The target is a toxin from Alphaproteobacteria.

Target sequence: MAEYRLSERTRADLIDIYDFTESRFGKYQAEAYYAGLIRSFGLLADFPLIGQQVDELAAGYRRFRFQSHLIFYTVQPDHVEIRAILHGAQDIRPQLFD

Starting nanobody, numbered sequentially along its chain: QVQLVESGGRLVQTGGSLRLSCAASGDTSSIDFMGWFRQAPGKEREFVAAIDLDDGTTYYADSVAGRFTISRDNAKNTVALQMNSLKPEDTAIYYCAARTVDRSGYRYKYWGQGTQVTVSS

Co-folded model of the target and the binder:
């Protein structure tokens, strides 16, 4: 079974997304959204090429949209590394990945 | 086990349309994701379009968004790719892919043999 791994930044992003979603939309929506993000990581592990290449933002990075968020990841020899989860409405610039 | 068979690839002119089909057989009840990838000579395989069979969500590569449409036929365990406004850069072998998830949560990937699409000037 193909693997994914979460960076420390991604773990922090997940917490922030859950807390925001819960405060704004309630616990059921936060749990469902979180489950959808986890399911997306499995998809990226199984089909690493599904995300768009975004080398102009950071070398080797790919981007995959889940609802209001963009999942950024890199393909490694034996897994995908989930690097960040950013809201699609924000101004995403290369400096965010330094 | 799941078997995937693509069909519909052929030669078409720039600006034309084409519909690809992917039929799944075998243990199809556990398929939760189906999609299309393509590979042109000398290039890496790239994502084209996919559909989440649980909730119906569709995904498209930026290069095909607005021109291609993925759909499913529940009665036939098939997905189709409607390709409009075709360009020479769409020339490739198109591969169907599927994922299954078993009761333990283990995931399996399946690929079809491919169908050739050629878009002429």
């Amino acid at each position: 079974m193909a693997e994914y791994r979460l960076s420390e930044r991604t773990r922090a992003d997940l917490i922030d997304i859950y807390d925001f979603t819960e405060s704004r939309f309630g616990k059921y929506q936060a749990e469902a959204y979180y489950a959808g993000l986890i399911r997306s990581f499995g998809l990226l592990a199984d089909f690493p090429l599904i995300g768009q290449q975004v080398d102009e933002l950071a070398a080797g990075y790919r981007r995959f949209r889940f609802q209001s968020h963009l999942i950024f990841y890199t393909v490694q020899p034996d897994h995908v590394e989930i690097r960040a989860i950013l809201h699609g409405a924000q101004d995403i610039r290369p400096q965010l990945f330094d | 086990q799941v078997q995937l068979v693509e069909s519909g690839g052929r030669l078409v002119q720039t600006g034309g349309s084409l519909r690809l089909s992917c039929a799944a057989s075998g243990d199809t009840s556990s398929i939760d994701f189906m999609g299309w990838f393509r590979q042109a000579p000398g290039k890496e395989r790239e994502f084209v379009a996919a559909i989440d069979l649980d909730d119906g969500t569709t995904y498209y590569a930026d290069s095909v968004a607005g021109r291609f449409t993925i759909s499913r036929d529940n009665a036939k365990n098939t997905v189709a790719l409607q390709m409009n406004s075709l360009k020479p850069e769409d020339t490739a072998i198109y591969y169907c892919a599927a994922r299954t998830v078993d009761r333990s949560g283990y995931r399996y990937k399946y690929w079809g043999q491919g169908t050739q699409v050629t878009v002429s000037s």

All structures and binding outcomes here are predictions from modelled complexes, not measurements.

## Trial 1

Problem: Is the binder predicted to be worse with two CDR3 mutations, tyrosine 106 to valine and arginine 107 to tyrosine?

Solution: Yes, far worse, so the starting design remains the incumbent. Its Tyr106 contacts target Met1, while its Arg107 hydrogen-bonds to the backbone of target Ala2 and forms a salt bridge with target Asp46. The variant cannot be placed reliably. Losing the charge pair is a plausible cause, but the two mutations are not separated.

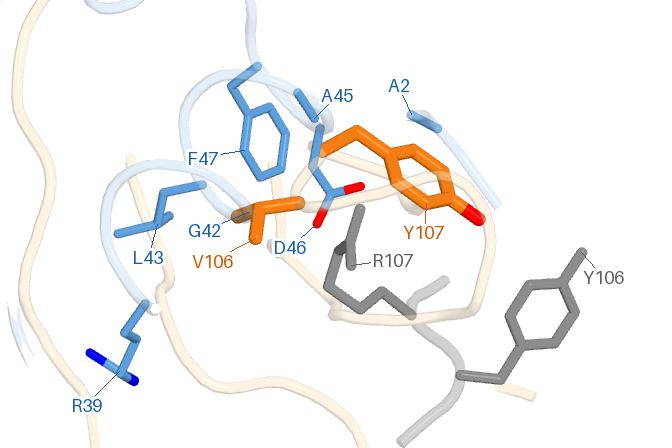
Tyrosine 106 to valine and arginine 107 to tyrosine, overlaid on the earlier pose near target Ala2 and Asp46, with old side chains gray, new ones orange and target residues blue. These views use one predicted model apiece and draw its polar contacts as dashes; the text counts only contacts that most of the models share.

## Trial 2

Problem: Is weaker binding predicted for phenylalanine 33 to leucine, tyrosine 59 to tryptophan and arginine 99 to leucine, one in each CDR?

Solution: No, better binding is predicted, and this becomes the incumbent. Binder Tyr59 rests against target Phe64; the larger Trp59 also reaches target Arg39, Ser40 and Leu43, hydrogen-bonding to Ser40. Binder Leu33 keeps only target Leu43, and Leu99 gives up a salt bridge with target Asp46 but removes a positive charge near target Arg39. The pose shifts, and binder Asp62 gains a salt bridge with target Arg65. No one mutation can yet take the credit.

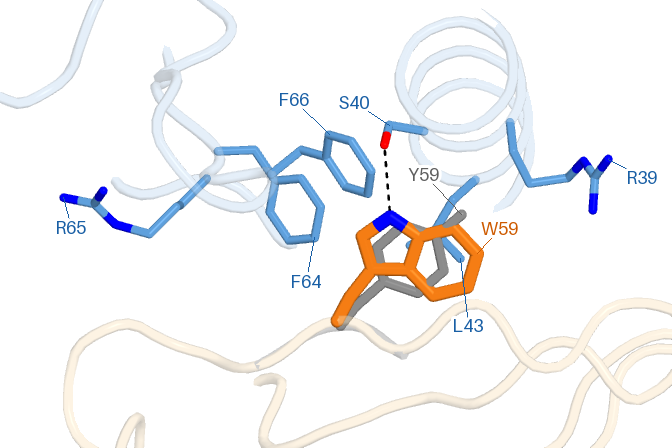
Tyrosine 59 to tryptophan near target Ser40, Leu43 and Phe64, with the old binder overlaid on the new pose.

## Trial 3

Problem: Does threonine 57 to tyrosine, in CDR2, affect predicted binding?

Solution: It seems to: modelled binding weakens greatly, and the incumbent stays. Binder Thr57 only grazes target Arg39 and Phe66, whereas tyrosine lies against both and against target Gly36. Elsewhere, binder Asp62 loses a salt bridge with target Arg63, though the contacts do not clearly explain so large a drop.

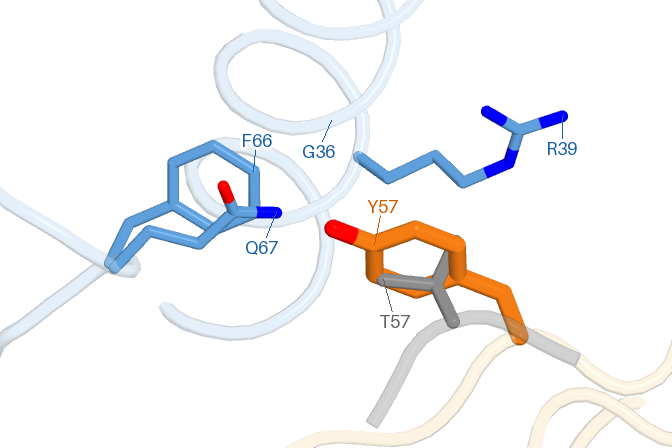
Threonine 57 to tyrosine beside target Gly36, Arg39 and Phe66.

## Trial 4

Problem: Is predicted binding worse with aspartate 55 to glutamate, threonine 57 to serine and tryptophan 59 to glycine, all in CDR2?

Solution: Yes, far worse, and the mutations are dropped. No dependable pose emerges. In the incumbent, Asp55 pairs with target Arg39, and Trp59 spans the target's helix and strand. Removing that large ring is the likeliest cause, although the other mutations may contribute.

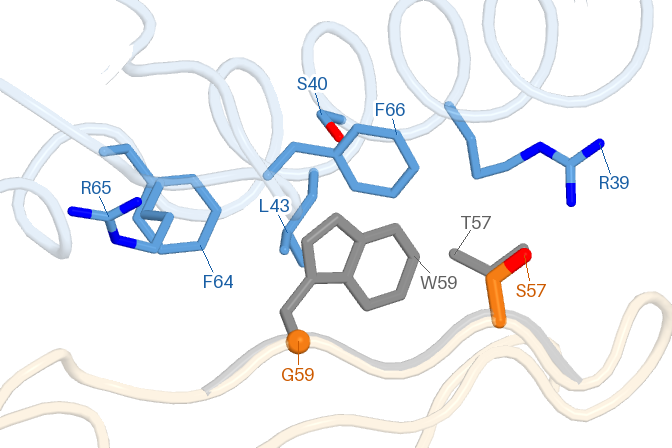
Tryptophan 59 to glycine and threonine 57 to serine, overlaid on the earlier pose near target Arg39 and Phe64.

## Trial 5

Problem: Is weaker binding expected on reverting leucine 99 to arginine in CDR3?

Solution: No, comparable binding is expected, and Leu99 stays. Both side chains touch target Asp46, and arginine adds a salt bridge whose benefit may be offset by the cost of shedding water. This suggests that the gain in trial 2 comes from binder position 33, 59 or both.

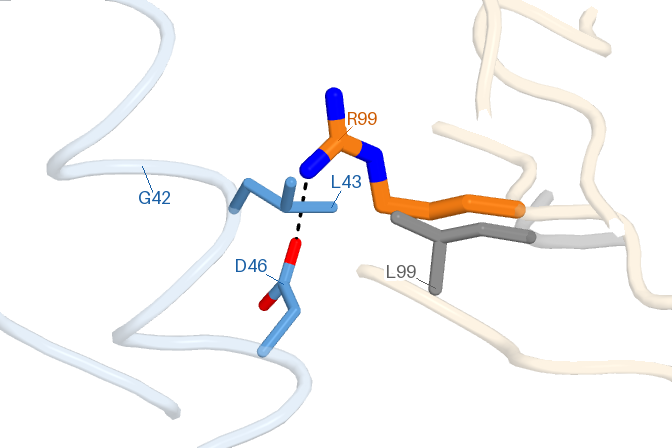
Leucine 99 to arginine beside target Leu43 and Asp46.

## Trial 6

Problem: Does aspartate 55 to asparagine, in CDR2, change predicted binding?

Solution: It appears to: modelled binding weakens, so Asp55 is kept. Its salt bridge with target Arg39 disappears, and asparagine finds no lasting contact. The two side chains are similar in size, which points to the negative charge as the useful feature.

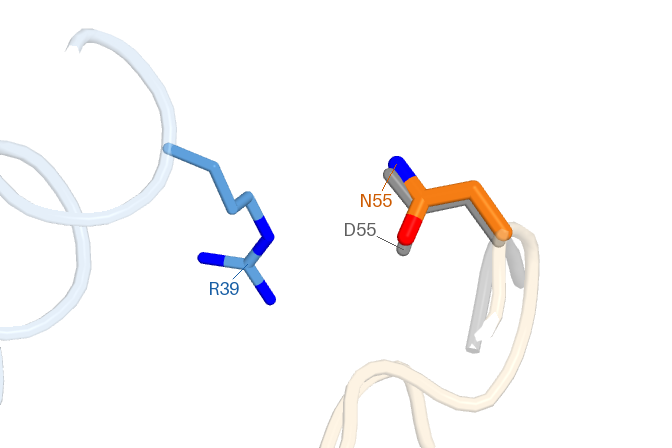
Aspartate 55 to asparagine near target Arg39.

## Trial 7

Problem: Is the binder predicted to be worse with aspartate 52 to tyrosine in CDR2, plus leucine 99 to proline and arginine 107 to serine in CDR3?

Solution: Yes, it is worse, and the incumbent stands. Binder Tyr52 replaces a salt bridge to target Arg39 with a hydrogen bond, and Pro99 adds contact with target Phe47. Binder Ser107 loses the salt bridge to target Asp46, as does binder Asp62 to target Arg63. The lost charge pairs may together outweigh the added packing.

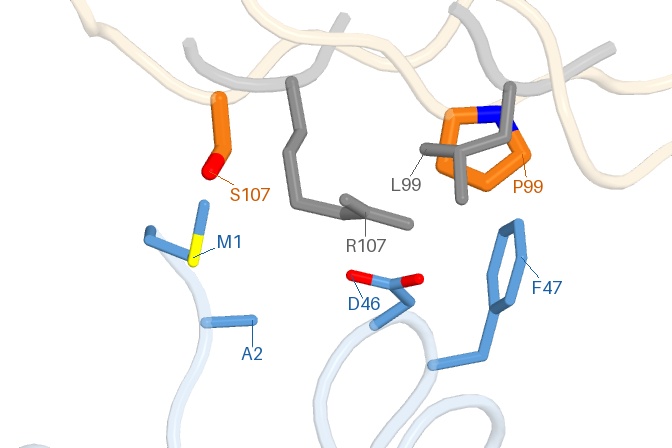
Leucine 99 to proline and arginine 107 to serine near target Met1, Asp46 and Phe47.

## Trial 8

Problem: Is glycine 105 to histidine, in CDR3, predicted to give weaker binding?

Solution: Yes, weaker binding is predicted, and Gly105 stays. Glycine just brushes target Met1, and histidine makes no consistent contact, so the contacts explain little. The loop may need a backbone shape that glycine adopts more easily.

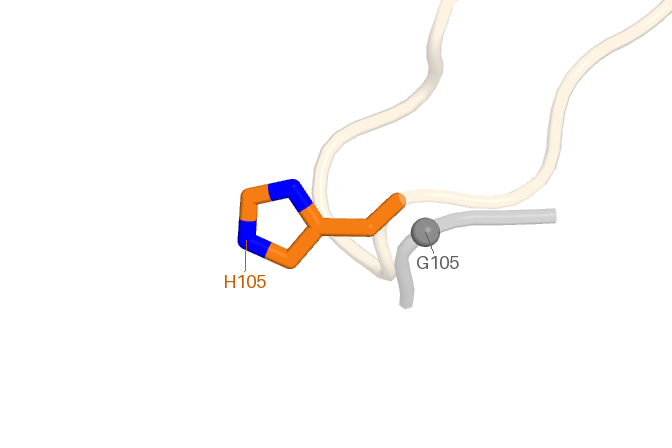
Glycine 105 to histidine, with no target residue near enough to draw.

## Trial 9

Problem: Do serine 29 to phenylalanine in CDR1 and tryptophan 59 to tyrosine in CDR2 affect predicted binding?

Solution: They seem to: modelled binding weakens sharply, and neither is kept. The variant has no reliable placement. Binder Ser29 has no stable contact to lose, so suspicion falls on losing Trp59's broad packing and its hydrogen bond to target Ser40. Yet the starting design does dock with Tyr59, so Phe29 or the mutations at 33 and 99 may also matter.

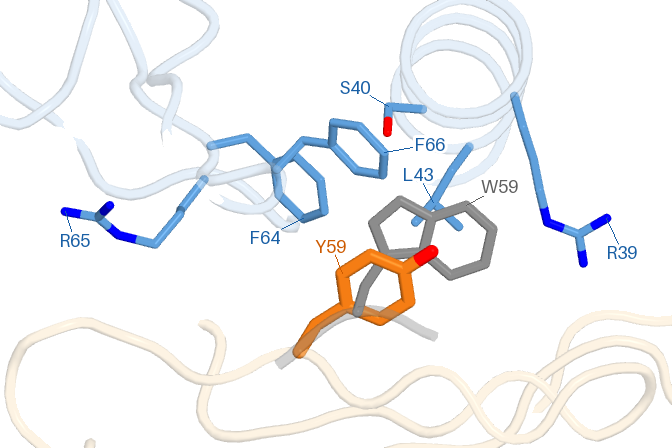
Tryptophan 59 to tyrosine near target Ser40, Leu43 and Phe64.

## Trial 10

Problem: Is predicted binding worse with aspartate 52 to glycine in CDR2?

Solution: No, it is better, and Gly52 joins the incumbent. Position 52 surrenders its salt bridge and most of its contact with target Arg39. In exchange, that arginine gains a backbone hydrogen bond with binder Asp32 and packing with binder Thr57. Removing a side chain may let it settle better among its other partners.

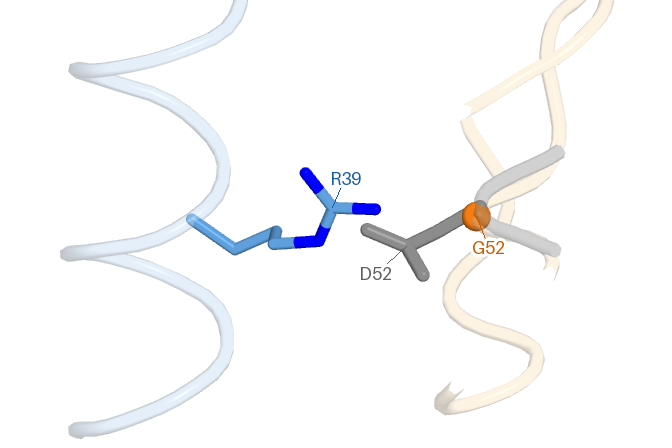
Aspartate 52 to glycine beside target Arg39.

## Trial 11

Problem: Is weaker binding expected from aspartate 32 to glutamine in CDR1?

Solution: No, comparable binding is expected, and the incumbent keeps Asp32. Glutamine loses both the salt bridge and the backbone hydrogen bond with target Arg39, so the contacts do not explain the tie. Perhaps binder Asp55 supplies enough negative charge there.

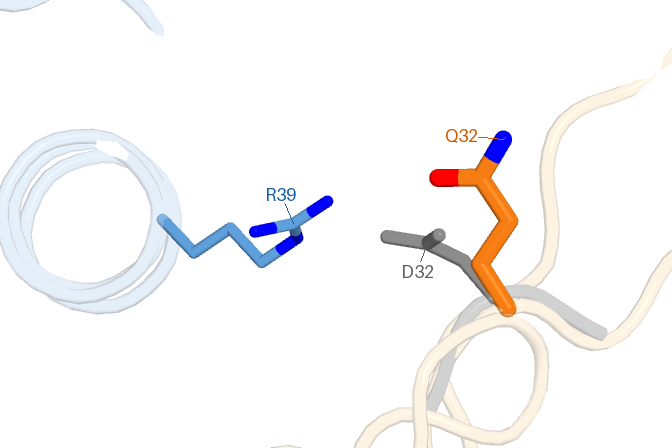
Aspartate 32 to glutamine near target Arg39.

## Trial 12

Problem: Does leucine 99 to tyrosine, in CDR3, alter predicted binding?

Solution: It seems to: modelled binding is much weaker, and Leu99 remains. Leucine rests against target Asp46, whereas tyrosine meets target Phe47. Binder Phe37 loses its own contact with that ring, and binder Lys109 loses its hydrogen bond to the backbone of target Asp46. The rigid ring may displace neighbours that leucine and flexible arginine leave undisturbed.

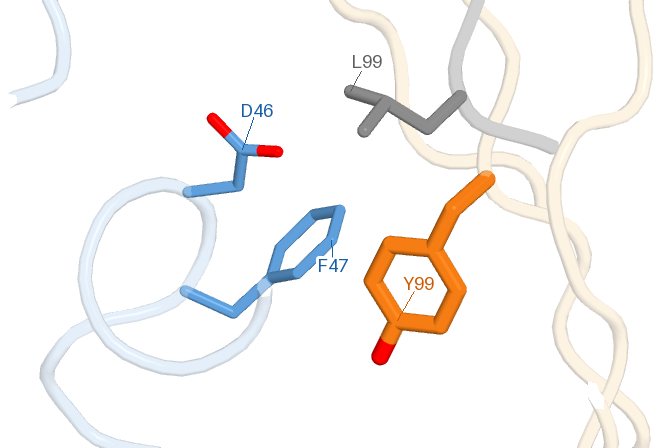
Leucine 99 to tyrosine beside target Asp46 and Phe47.

## Trial 13

Problem: Is the binder predicted to be worse with tryptophan 59 to histidine in CDR2?

Solution: Yes, far worse, so Trp59 stays. The variant finds no convincing pose, and this time the mutation stands alone. Histidine can hydrogen-bond, but its smaller, more polar ring probably cannot cover target Arg39, Ser40, Leu43 and Phe64 as tryptophan does.

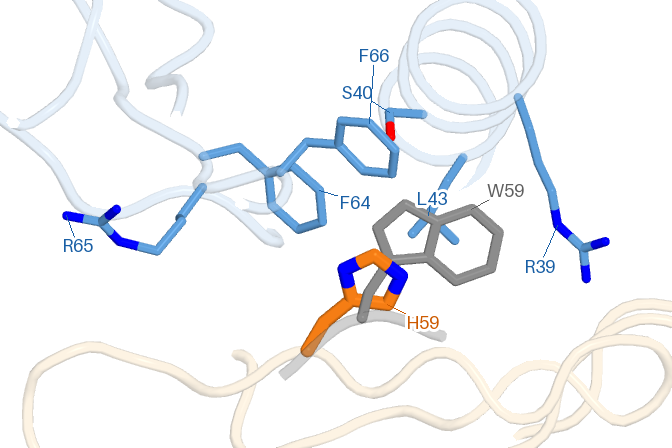
Tryptophan 59 to histidine near target Arg39, Ser40, Leu43 and Phe64.

## Trial 14

Problem: Is weaker binding predicted for threonine 57 to tyrosine in CDR2 with tyrosine 106 to asparagine in CDR3?

Solution: No, better binding is predicted, and both enter the incumbent. Binder Thr57 packs only against target Arg39. Tyr57 lies along target Ala35, Gly36, Arg39 and Phe66 and hydrogen-bonds to the backbone of target Ala32 and Gly36. Binder Trp59 also gains target Phe66, while position 106 makes no lasting contact before or after.

The same tyrosine fares badly in trial 3, when the binder still has Asp52. Gly52 may make room for it, although a contribution from Asn106 cannot be excluded.

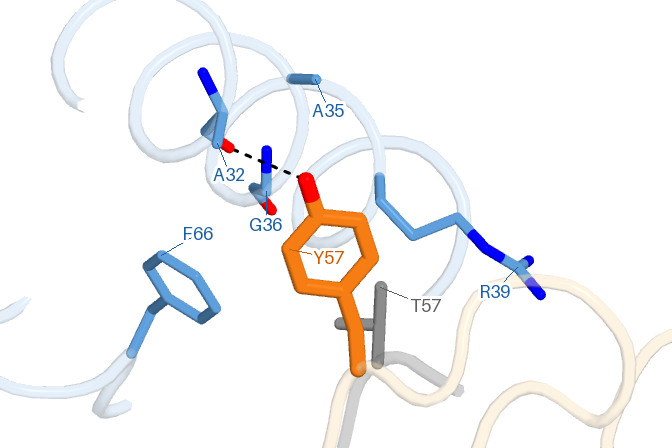
Threonine 57 to tyrosine beside target Ala32, Gly36, Arg39 and Phe66.

## Trial 15

Problem: Do leucine 33 to glutamate, glycine 52 to arginine and arginine 107 to lysine, one in each CDR, affect predicted binding?

Solution: They appear to: modelled binding weakens greatly, and all are discarded. Binder Glu33 trades packing against target Leu43 for a position near the negative target Asp46, and binder Arg52 presses against the positive target Arg39. Binder Lys107 preserves the salt bridge to Asp46. The pose shifts, and the two like-charge encounters are plausible causes.

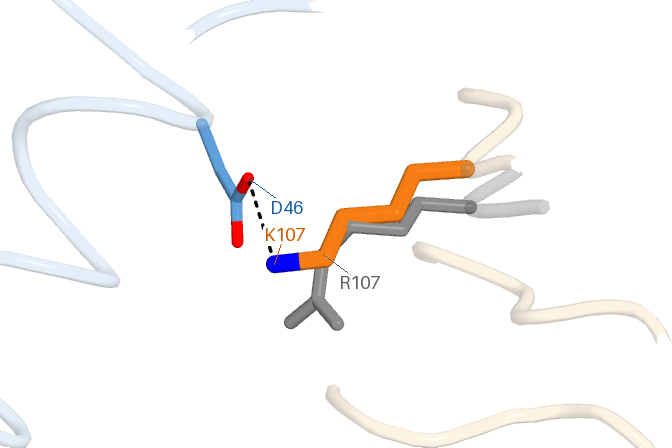
Arginine 107 to lysine beside target Asp46.

## Trial 16

Problem: Is predicted binding worse with glycine 52 to glutamate and tryptophan 59 to serine in CDR2, plus lysine 109 to asparagine in CDR3?

Solution: Yes, far worse, and the incumbent holds. The complex cannot be modelled with confidence. Serine removes the binder's broad tryptophan contact, glutamate fills the space near target Arg39, and asparagine may not reach target Asp46 and Phe47 as Lys109 does. Trial 13 suggests that losing Trp59 could be enough.

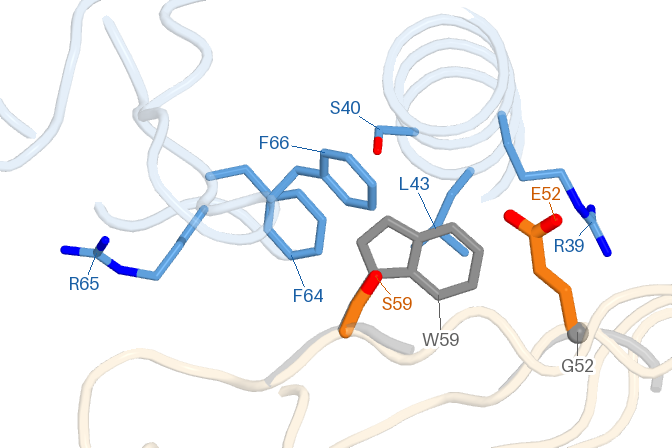
Tryptophan 59 to serine and glycine 52 to glutamate, overlaid on the earlier pose near target Arg39 and Phe64.

## Trial 17

Problem: Is arginine 107 to glycine, in CDR3, expected to give weaker binding?

Solution: Yes, much weaker binding is predicted, so Arg107 is retained. It packs against target Asp46 and forms a salt bridge with it, whereas the glycine variant has no trustworthy pose. That pairing apparently outweighs any repulsion from nearby target Arg39, and glycine may also loosen the loop.

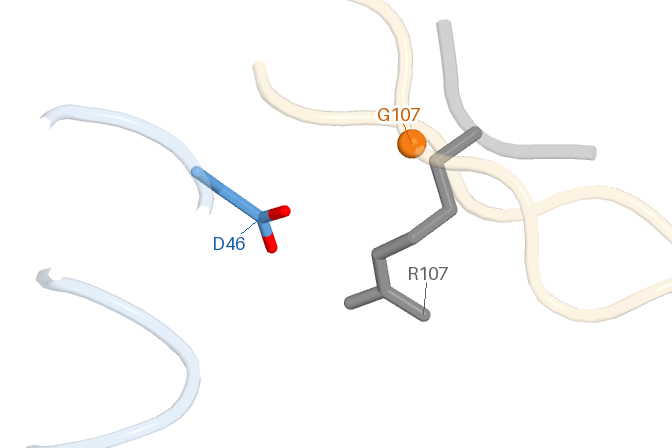
Arginine 107 to glycine near target Asp46.

## Trial 18

Problem: Does predicted binding change with glycine 52 to asparagine and tyrosine 57 to serine in CDR2, plus serine 104 to tyrosine in CDR3?

Solution: It seems to: modelled binding falls steeply, and the incumbent stays. Binder Ser57 offers a hydrogen bond to target Arg39 in place of tyrosine's extensive contacts, while Asn52 and Tyr104 make no persistent contact. Binder Asp32 also loses target Arg39, and binder Trp59 loses target Phe66. Both CDR2 mutations are plausible contributors.

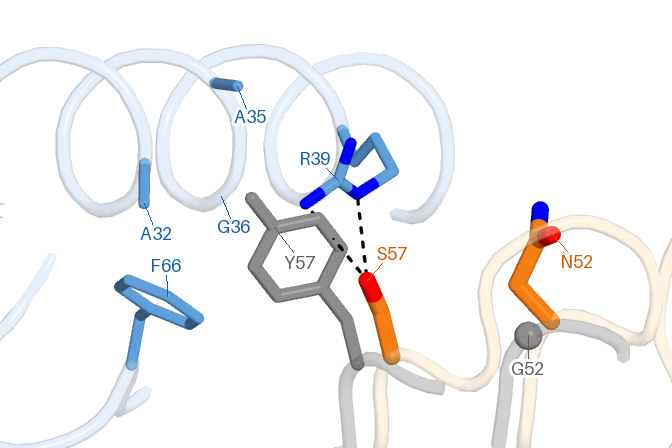
Tyrosine 57 to serine and glycine 52 to asparagine near target Gly36, Arg39 and Phe66.

## Trial 19

Problem: Is the binder predicted to be worse with aspartate 32 to tryptophan, threonine 58 to tryptophan and lysine 109 to tyrosine, one in each CDR?

Solution: Yes, far worse, and none is kept. Binder Trp32 scarcely reaches target Arg39, Trp58 picks up target Gln67, and Tyr109 preserves lysine's contacts with target Asp46 and Phe47. The pose shifts, and binder Tyr57 loses its hold on target Ala32, Ala35 and Arg39. The added bulk may push it off the helix.

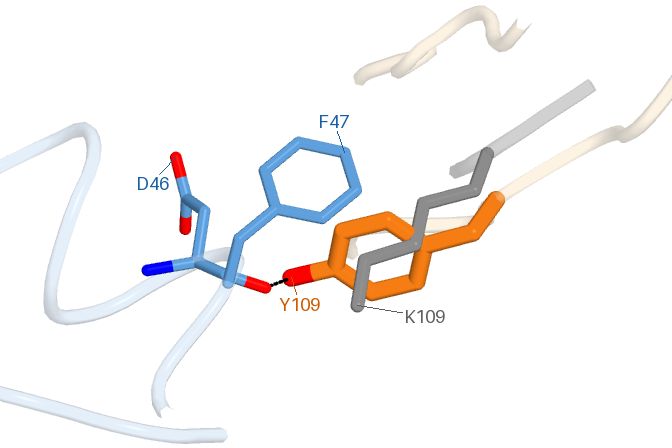
Lysine 109 to tyrosine beside target Asp46 and Phe47.

## What the predictions favor

The overall best is the design from trial 14, predicted to bind far better than the start, with a confidently modelled interface. It carries Leu33, Gly52, Tyr57, Trp59, Leu99 and Asn106.

Final sequence: QVQLVESGGRLVQTGGSLRLSCAASGDTSSIDLMGWFRQAPGKEREFVAAIGLDDGYTWYADSVAGRFTISRDNAKNTVALQMNSLKPEDTAIYYCAALTVDRSGNRYKYWGQGTQVTVSS

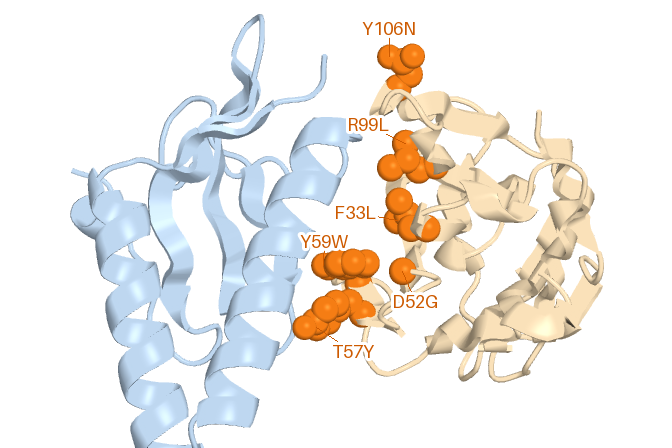
The final complex, with the target pale blue, the binder pale orange and side chains that differ from the start as orange spheres.

The predictions favor large aromatics in CDR2 that span the target's helix and strand: tryptophan at 59 over target Ser40, Leu43 and Phe64, and tyrosine at 57 along target Ala32 to Arg39. That tyrosine is favored only in the company of Gly52 and Asn106. Around target Arg39, they favor glycine at binder position 52 and a negative charge at 55, while the charge at 32 is dispensable.

Target Asp46 is well served by binder Arg107, with Lys109 bonding to its backbone and either leucine or arginine at 99. Binder Leu33 covers target Leu43. In the framework, binder Phe37, Phe47 and Trp111 meet the hydrophobic surface of target Phe47, Ile50 and Phe64, and binder Asp62 pairs with target Arg63 and Arg65, though no trial mutates these positions.

The predictions argue against shrinking binder Trp59, neutralizing Asp55, stripping away Arg107, or placing tyrosine at 99 or histidine at 105. On the weaker evidence of combined mutations, they also disfavor new like charges beside target Arg39 or Asp46, and several bulky rings added at once.